Mutational analysis of a nanobody designed against RaiA

The target was the bacterial ribosome-associated translation inhibitor RaiA. The binding site comprised neighbouring strands, the loops adjoining them and nearby helical segments. All structures and binding effects described here were predicted by computation, and none was measured experimentally.

Target sequence: MNITLSYKDVEHREPVEREIARHKTKLSRLLKRYAPDLVQVHGAFEKHPRRAQYEFSLNLSLPTGTLHANAQGPDLRTSVKEAFAELVRQLHKHQGKLRREHEWKRKRSRRAAGD

Starting nanobody sequence: EVQLVESGGGLVQTGDSLRLSCAASGSDLSDYGGAWFRQAPGKQRELVARVTIDGKTNYADFAKVRFTISRDTAKQTVYLQMSSLRPEDTAVYYCAVADIYATYWGQGTQVTVSS

The predicted pose of the binder on its target:
Amino acid sequence: MNITLSYKDVEHREPVEREIARHKTKLSRLLKRYAPDLVQVHGAFEKHPRRAQYEFSLNLSLPTGTLHANAQGPDLRTSVKEAFAELVRQLHKHQGKLRREHEWKRKRSRRAAGD
Amino acid sequence: EVQLVESGGGLVQTGDSLRLSCAASGSDLSDYGGAWFRQAPGKQRELVARVTIDGKTNYADFAKVRFTISRDTAKQTVYLQMSSLRPEDTAVYYCAVADIYATYWGQGTQVTVSS
């Protein structure tokens, strides 16, 4: 799984990329059912020097829909960690919703076909 | 389960246009994201374009200007409109669709672009 990144007001990208790598493995595991090329992840990292804040956002594009997560924090690790945690929470919710809809449609089809 | 049949391939000249079609049956295409992949001789299969169920599209760099993916759920078909074809586009083109459970593949259609 490849994550594309964009940056604003960031001098050194390596610490950001290193922190993102800590979370990539878990996300890849959750998404292994898709062909890797059907999953697109874009991360955007911004440093707000005057506010002493770091902002990280993630866009996850799946065959079944798109998800967006955003977090701000006082440091790079916090903003990245919280954005990934939010994305994972949304992914579980998204998959759960679609699984329930699929089961409901199958149940209706069996009933209509001649219960 | 969903079944896919590709059509529209063939032999064309450099600069020509060609529209590939992928007919879906056995399930409602509106529940699936769609994609086109290609594989040239001796190369790995690569994504050309994909569209999510909510209409978001992504293209490989070589396809961004020249190719357009679309879905017509009323006709249960995924399309790939190809223009300004080049000999480098010669490959077997595969349709794919995906839900939360799996990715499903067609058998492929040959596109050959002569100089």

Residues were numbered sequentially along each chain, without an antibody numbering scheme. In the starting model, the nanobody's second complementarity-determining region (CDR2) lay along target residues S61 to T66 and also reached L38 and Q40. CDR3 met target R33, P63, T64 and the helix bearing L98, R99 and H102, while CDR1 reached target K105. Framework residues F37 and L47 rested against target D37, with F37 also touching L38. Each mutant was made from, and compared with, the best design so far, termed the template.

1. D31S reduced predicted binding. In the template, D31 of CDR1 formed a salt bridge with target K105. Serine still hydrogen-bonded to the lysine, so the loss probably reflected the missing charge attraction. D31 was retained.

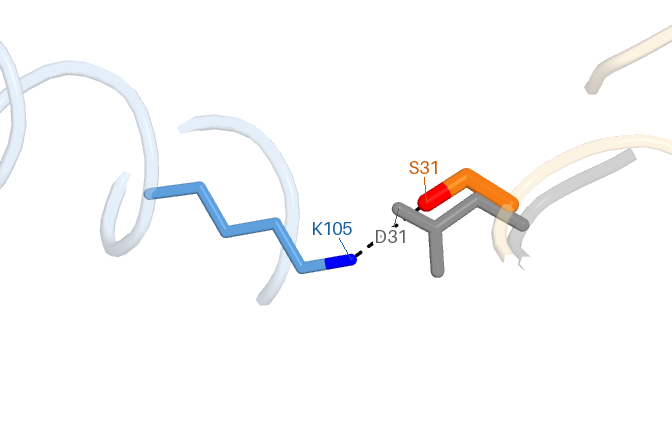
Binder mutation D31S beside target K105, with the old side chain in gray, the new one in orange and target residues in blue. Here and below, any dashes link polar atoms that lie close in one sampled model; some don't hold up in repeat predictions, and the text doesn't count them.

2. G33L ranked far lower than the template and was discarded. G33, in CDR1, only grazed target P63, and with leucine in its place the nanobody could not be positioned reliably on the target. Glycine has no side chain and permits unusual backbone angles, so leucine may have crowded the target loop or distorted CDR1.

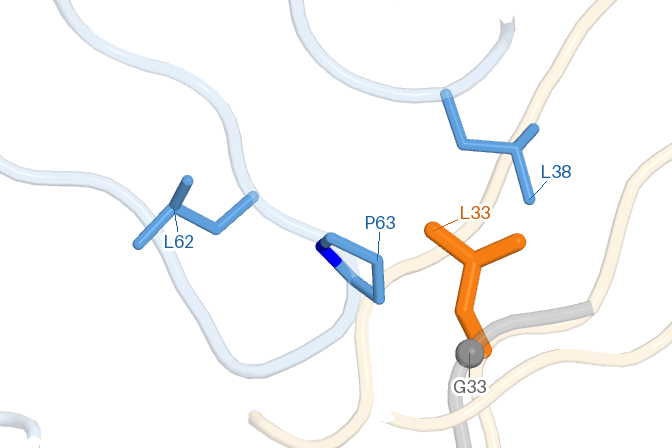
Binder mutation G33L with target L38, L62 and P63.

3. R50I left predicted binding essentially unchanged. R50, in CDR2, had hydrogen-bonded to the backbone of target L38 and to S61, against which it also lay. Isoleucine replaced these interactions with nonpolar contact to L38. Elsewhere, binder T52 gained contact with target G65, and binder I100 lost its backbone hydrogen bond to target R33. The new packing may have offset the lost polar bonds, and the template kept R50.

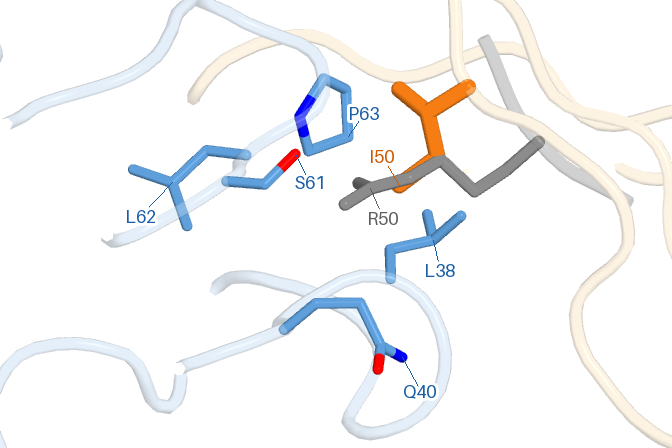
Binder mutation R50I with target L38, Q40 and S61 to P63.

4. With G33Y, T52V and D54S together, the modelled interface deteriorated sharply. In the template, binder G33 and T52 both bordered target P63, while D54 of CDR2 lay against target G65 and hydrogen-bonded to T66. The mutant had no dependable binding geometry and was rejected. A bulky residue at position 33 was a plausible cause, given mutant 2, but the effects of the CDR2 mutations could not be separated from it.

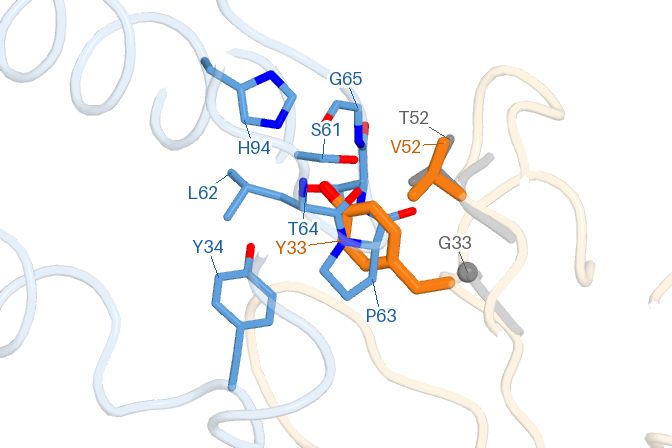
Binder mutations T52V and G33Y, superimposed on the template's pose, with target Y34, S61 to G65 and H94.

5. N58F improved predicted binding. N58, in CDR2, had rested against target Q40, whereas phenylalanine made only marginal contact with it. The gains appeared nearby: binder R50 added hydrogen bonds to target Q40 and the L62 backbone, and binder T52 met target G65. The aromatic ring may therefore have acted indirectly, settling CDR2 against the target strands. This mutant became the template.

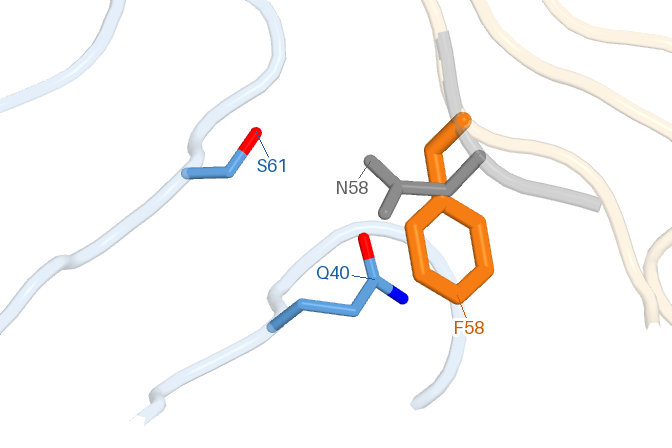
Binder mutation N58F with target Q40 and S61.

6. F58W was predicted to weaken binding greatly. Phenylalanine had sat at the edge of target Q40, and the tryptophan mutant gave no trustworthy model of the complex. Aromatic character alone was evidently insufficient, possibly because the larger indole did not fit the space beside the strands. F58 was kept.

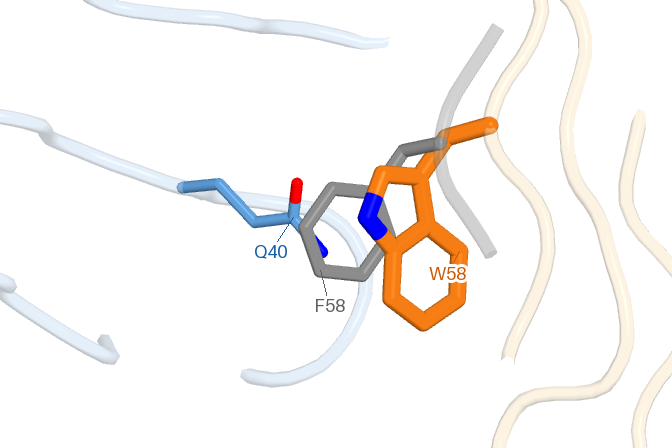
Binder mutation F58W with target Q40.

7. The combination of G33L, R50N and I100V ranked far lower. In the template, binder R50 hydrogen-bonded to target L38, Q40, S61 and L62, and I100 of CDR3 lay against target L98 and R99 while its backbone bonded to R33. The mutant's placement was too uncertain to assign contacts. Because G33L had been similarly damaging alone, the result said little about the other two mutations. The template was unchanged.

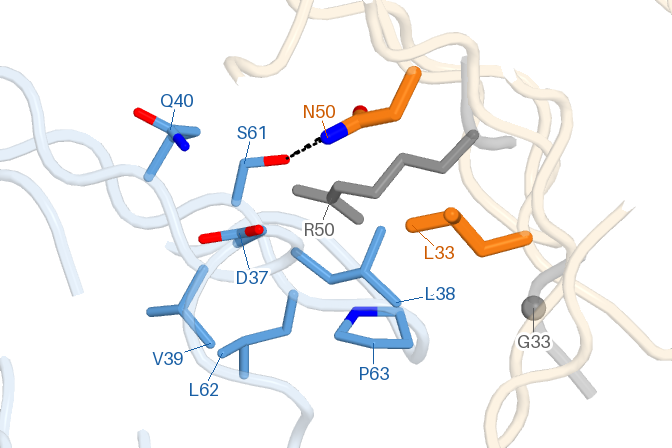
Binder mutations R50N and G33L with target D37 to Q40 and S61 to P63.

8. D99N had no appreciable effect on predicted binding. Both aspartate and asparagine at this CDR3 position only brushed target Y34 and T64, which suggested that the negative charge contributed little. The mutant was not adopted.

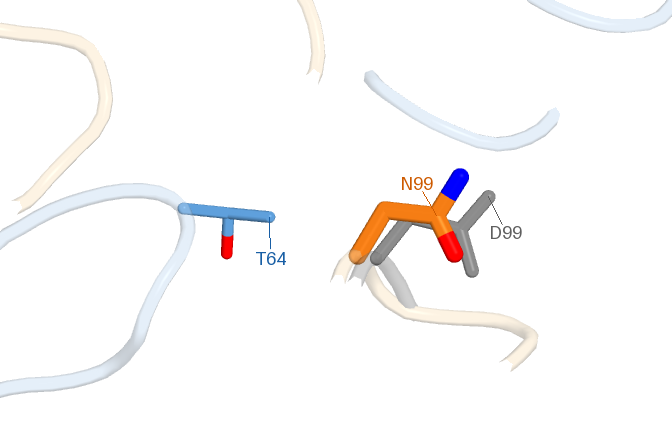
Binder mutation D99N with target T64.

9. When I53V, D99N and A102G were combined, the modelled interface improved. V53, in CDR2, preserved isoleucine's main-chain hydrogen bond with the target P63 backbone and its contact with T64. In CDR3, N99 remained peripheral and position 102 had no persistent target contact with either residue. Binder T52 lost its contact with target G65. These contacts did not explain the gain, and although D99N alone had been neutral, no single mutation could be credited. All three entered the template.

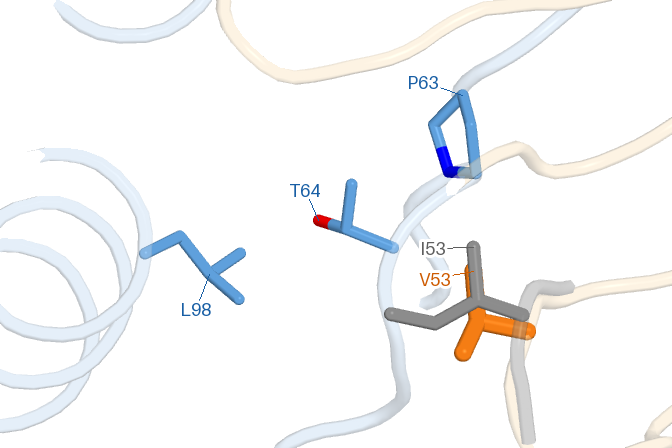
Binder mutation I53V with target P63, T64 and L98.

10. Y101F ranked about level with the template. Y101, in CDR3, both lay against target H102 and hydrogen-bonded to it. Phenylalanine kept the packing without the bond, implying that the ring mattered more than the hydroxyl. Y101 remained in place.

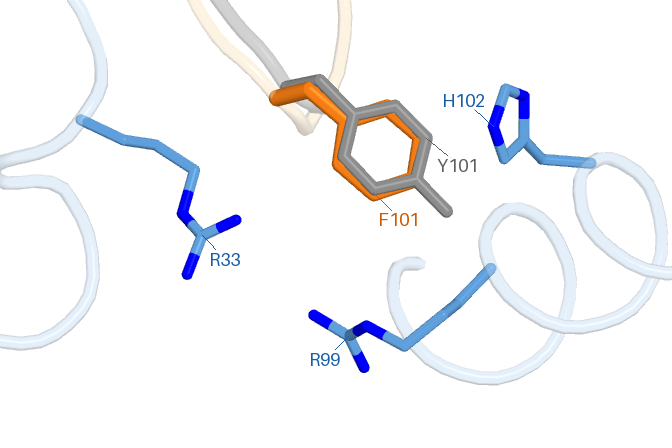
Binder mutation Y101F with target R33, R99 and H102.

11. I100V was predicted to strengthen binding. Valine kept the backbone hydrogen bond to target R33 and the contacts with L98 and R99, and it also reached Q95 on the same helix. New hydrogen bonds joined the binder N99 backbone to target Y34, and binder T103 to the target R33 backbone. The slightly smaller branched side chain may have let CDR3 sit more closely between the target's helix and loop. V100 was carried forward.

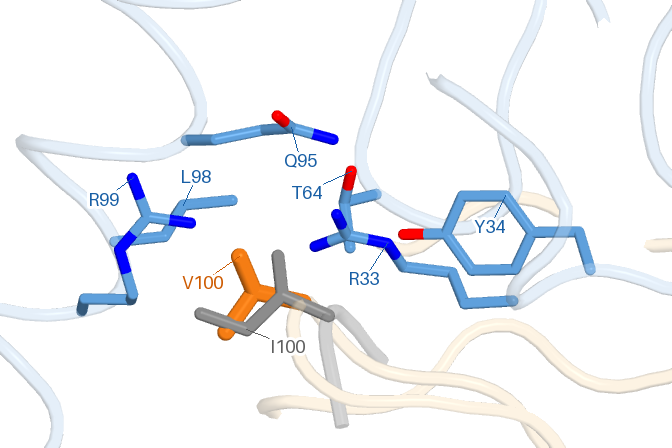
Binder mutation I100V with target R33, Y34, T64, Q95, L98 and R99.

12. R50D, A98Y and T103P together greatly reduced predicted binding, and the mutant was set aside. No reliable bound arrangement emerged, and each mutation offered a possible reason. Aspartate reversed the charge and shortened the reach of binder R50, which had spanned target L38, Q40 and S61. Tyrosine added bulk where A98 of CDR3 fitted against target Y34 and P63. Proline constrained the backbone and could not donate the hydrogen bond that binder T103 had made to target R33. Their individual effects were unresolved.

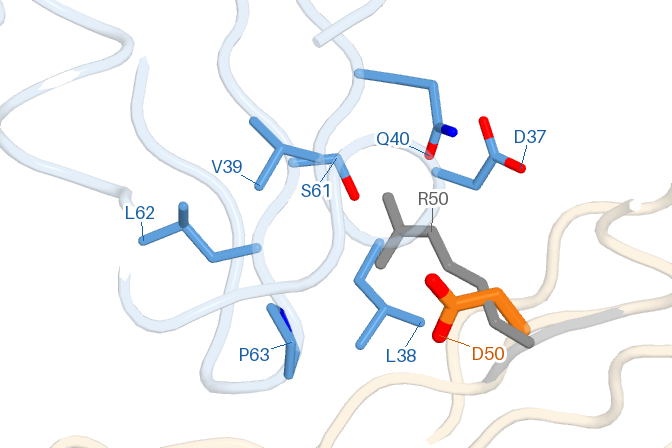
Binder mutation R50D, superimposed on the template's pose, with target D37 to Q40 and S61 to P63.

13. G33P caused the modelled interface to deteriorate severely. Glycine had lightly touched target P63, whereas the proline mutant could not be placed with confidence. Together with the leucine result, this suggested that the position needed glycine's small size, its backbone freedom or both. G33 was retained.

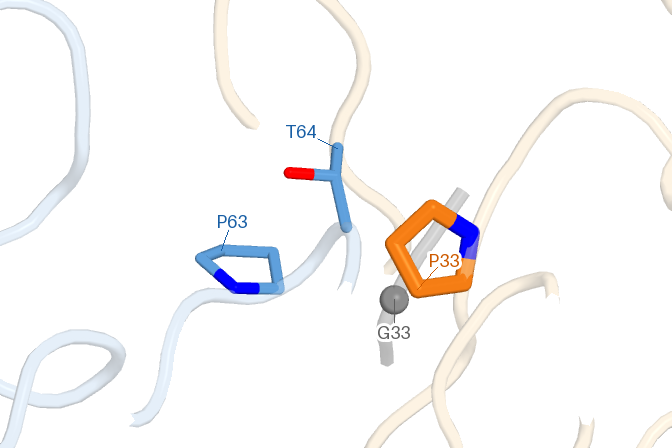
Binder mutation G33P with target P63 and T64.

14. T103Q ranked far below the template and was rejected. Glutamine at this CDR3 position maintained the hydrogen bond to the target R33 backbone, added another to the A35 backbone and contacted Y34 and L38. However, binder A98 and N99 lost their interactions with target Y34, and binder V100 lost contact with target R99. The longer side chain appeared to gain its own contacts by displacing the rest of CDR3.

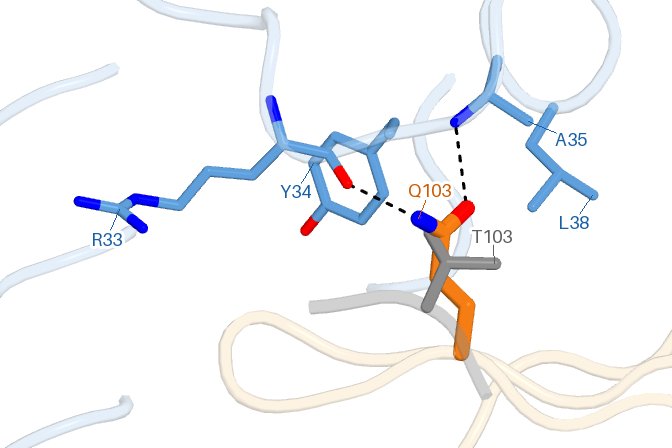
Binder mutation T103Q with target R33, Y34, A35 and L38.

15. R50I, repeated on the current template, reduced predicted binding. Isoleucine touched target L38 and Q40 but gave up arginine's hydrogen bonds to L38, Q40 and S61, and the bond from binder N99 to target Y34 also disappeared. New contacts from binder T52, D54 and F58 to target P63, T66 and Q40, respectively, did not compensate. The same mutation had been neutral in mutant 3, possibly because R50 had a less extensive network to lose before N58F. Arginine was kept.

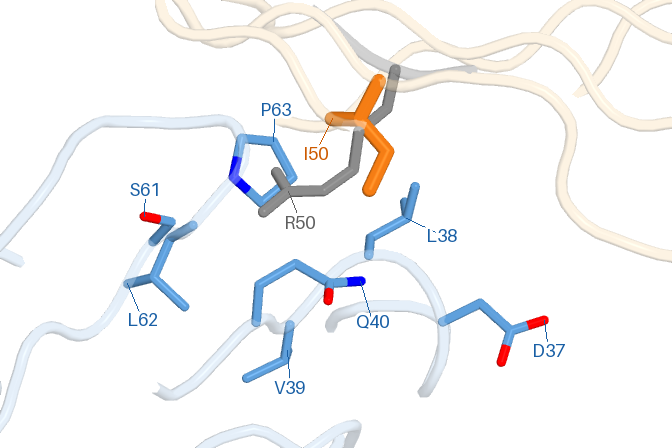
Binder mutation R50I with target D37 to Q40 and S61 to P63.

16. With V53L, predicted binding was about the same. Leucine preserved the main-chain hydrogen bond with target P63 and the contact with T64, as isoleucine and valine had. A bond between backbones depends little on side-chain shape, which probably explained this tolerance. The template kept V53.

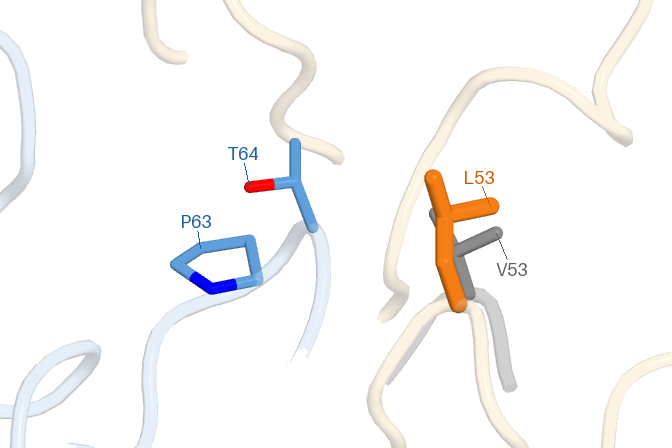
Binder mutation V53L with target P63 and T64.

17. T103G was predicted to weaken binding greatly and was not adopted. Glycine lost threonine's hydrogen bond to the target R33 backbone and made no lasting contact of its own, while framework residue L47 lost contact with target D37. Since glutamine had also fared poorly despite keeping that bond, the position seemed to need a side chain that was both compact and able to hydrogen-bond. Threonine's branching may also have steadied the backbone.

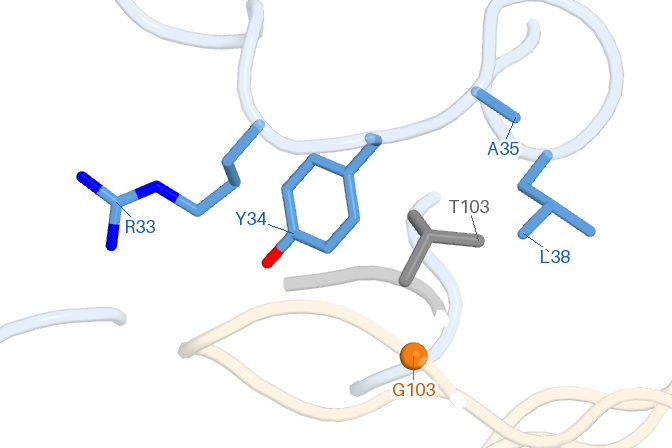
Binder mutation T103G with target R33, Y34, A35 and L38.

The best design overall was mutant 11, which carried I53V, N58F, D99N, I100V and A102G. It ranked far higher than the starting nanobody, and its interface was predicted with confidence.

Final nanobody sequence: EVQLVESGGGLVQTGDSLRLSCAASGSDLSDYGGAWFRQAPGKQRELVARVTVDGKTFYADFAKVRFTISRDTAKQTVYLQMSSLRPEDTAVYYCAVANVYGTYWGQGTQVTVSS

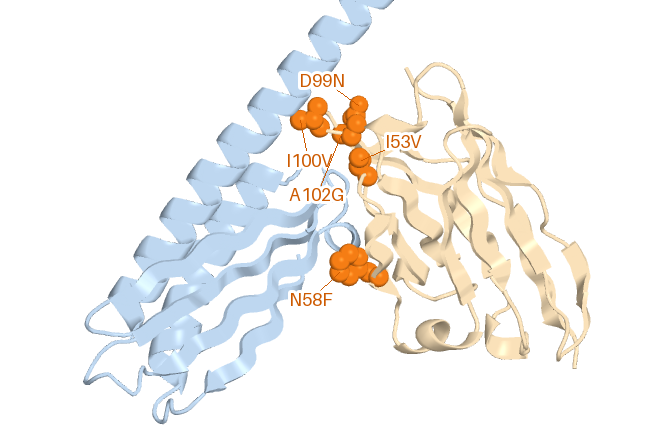
The final complex, with the target in pale blue, the binder in pale orange and side chains that differ from the start as orange spheres.

Along the target strands, the predictions favored a long hydrogen-bond donor at binder position 50, where arginine linked target L38, Q40 and S61. Beside it, phenylalanine at 58, which finally rested against target S61, was preferred to asparagine or tryptophan. Binder position 53 held target P63 through its backbone and accepted several aliphatic side chains. In CDR1, the models favored an acidic residue at 31, opposite target K105, and glycine at 33.

In CDR3, the predictions favored a compact nonpolar valine at 100 against target Q95, L98 and R99, and threonine at 103 to bond with the target R33 backbone. Either tyrosine or phenylalanine served at 101 against target H102. Binder A98, F37 and L47 also supplied packing, and N99 a backbone hydrogen bond, although A98 was never varied alone and those framework residues were untested. The changes to avoid, according to the predictions, were replacing glycine at binder position 33, removing the charge at 31, giving up the developed R50 network, enlarging the ring at 58, and lengthening or removing the side chain at 103.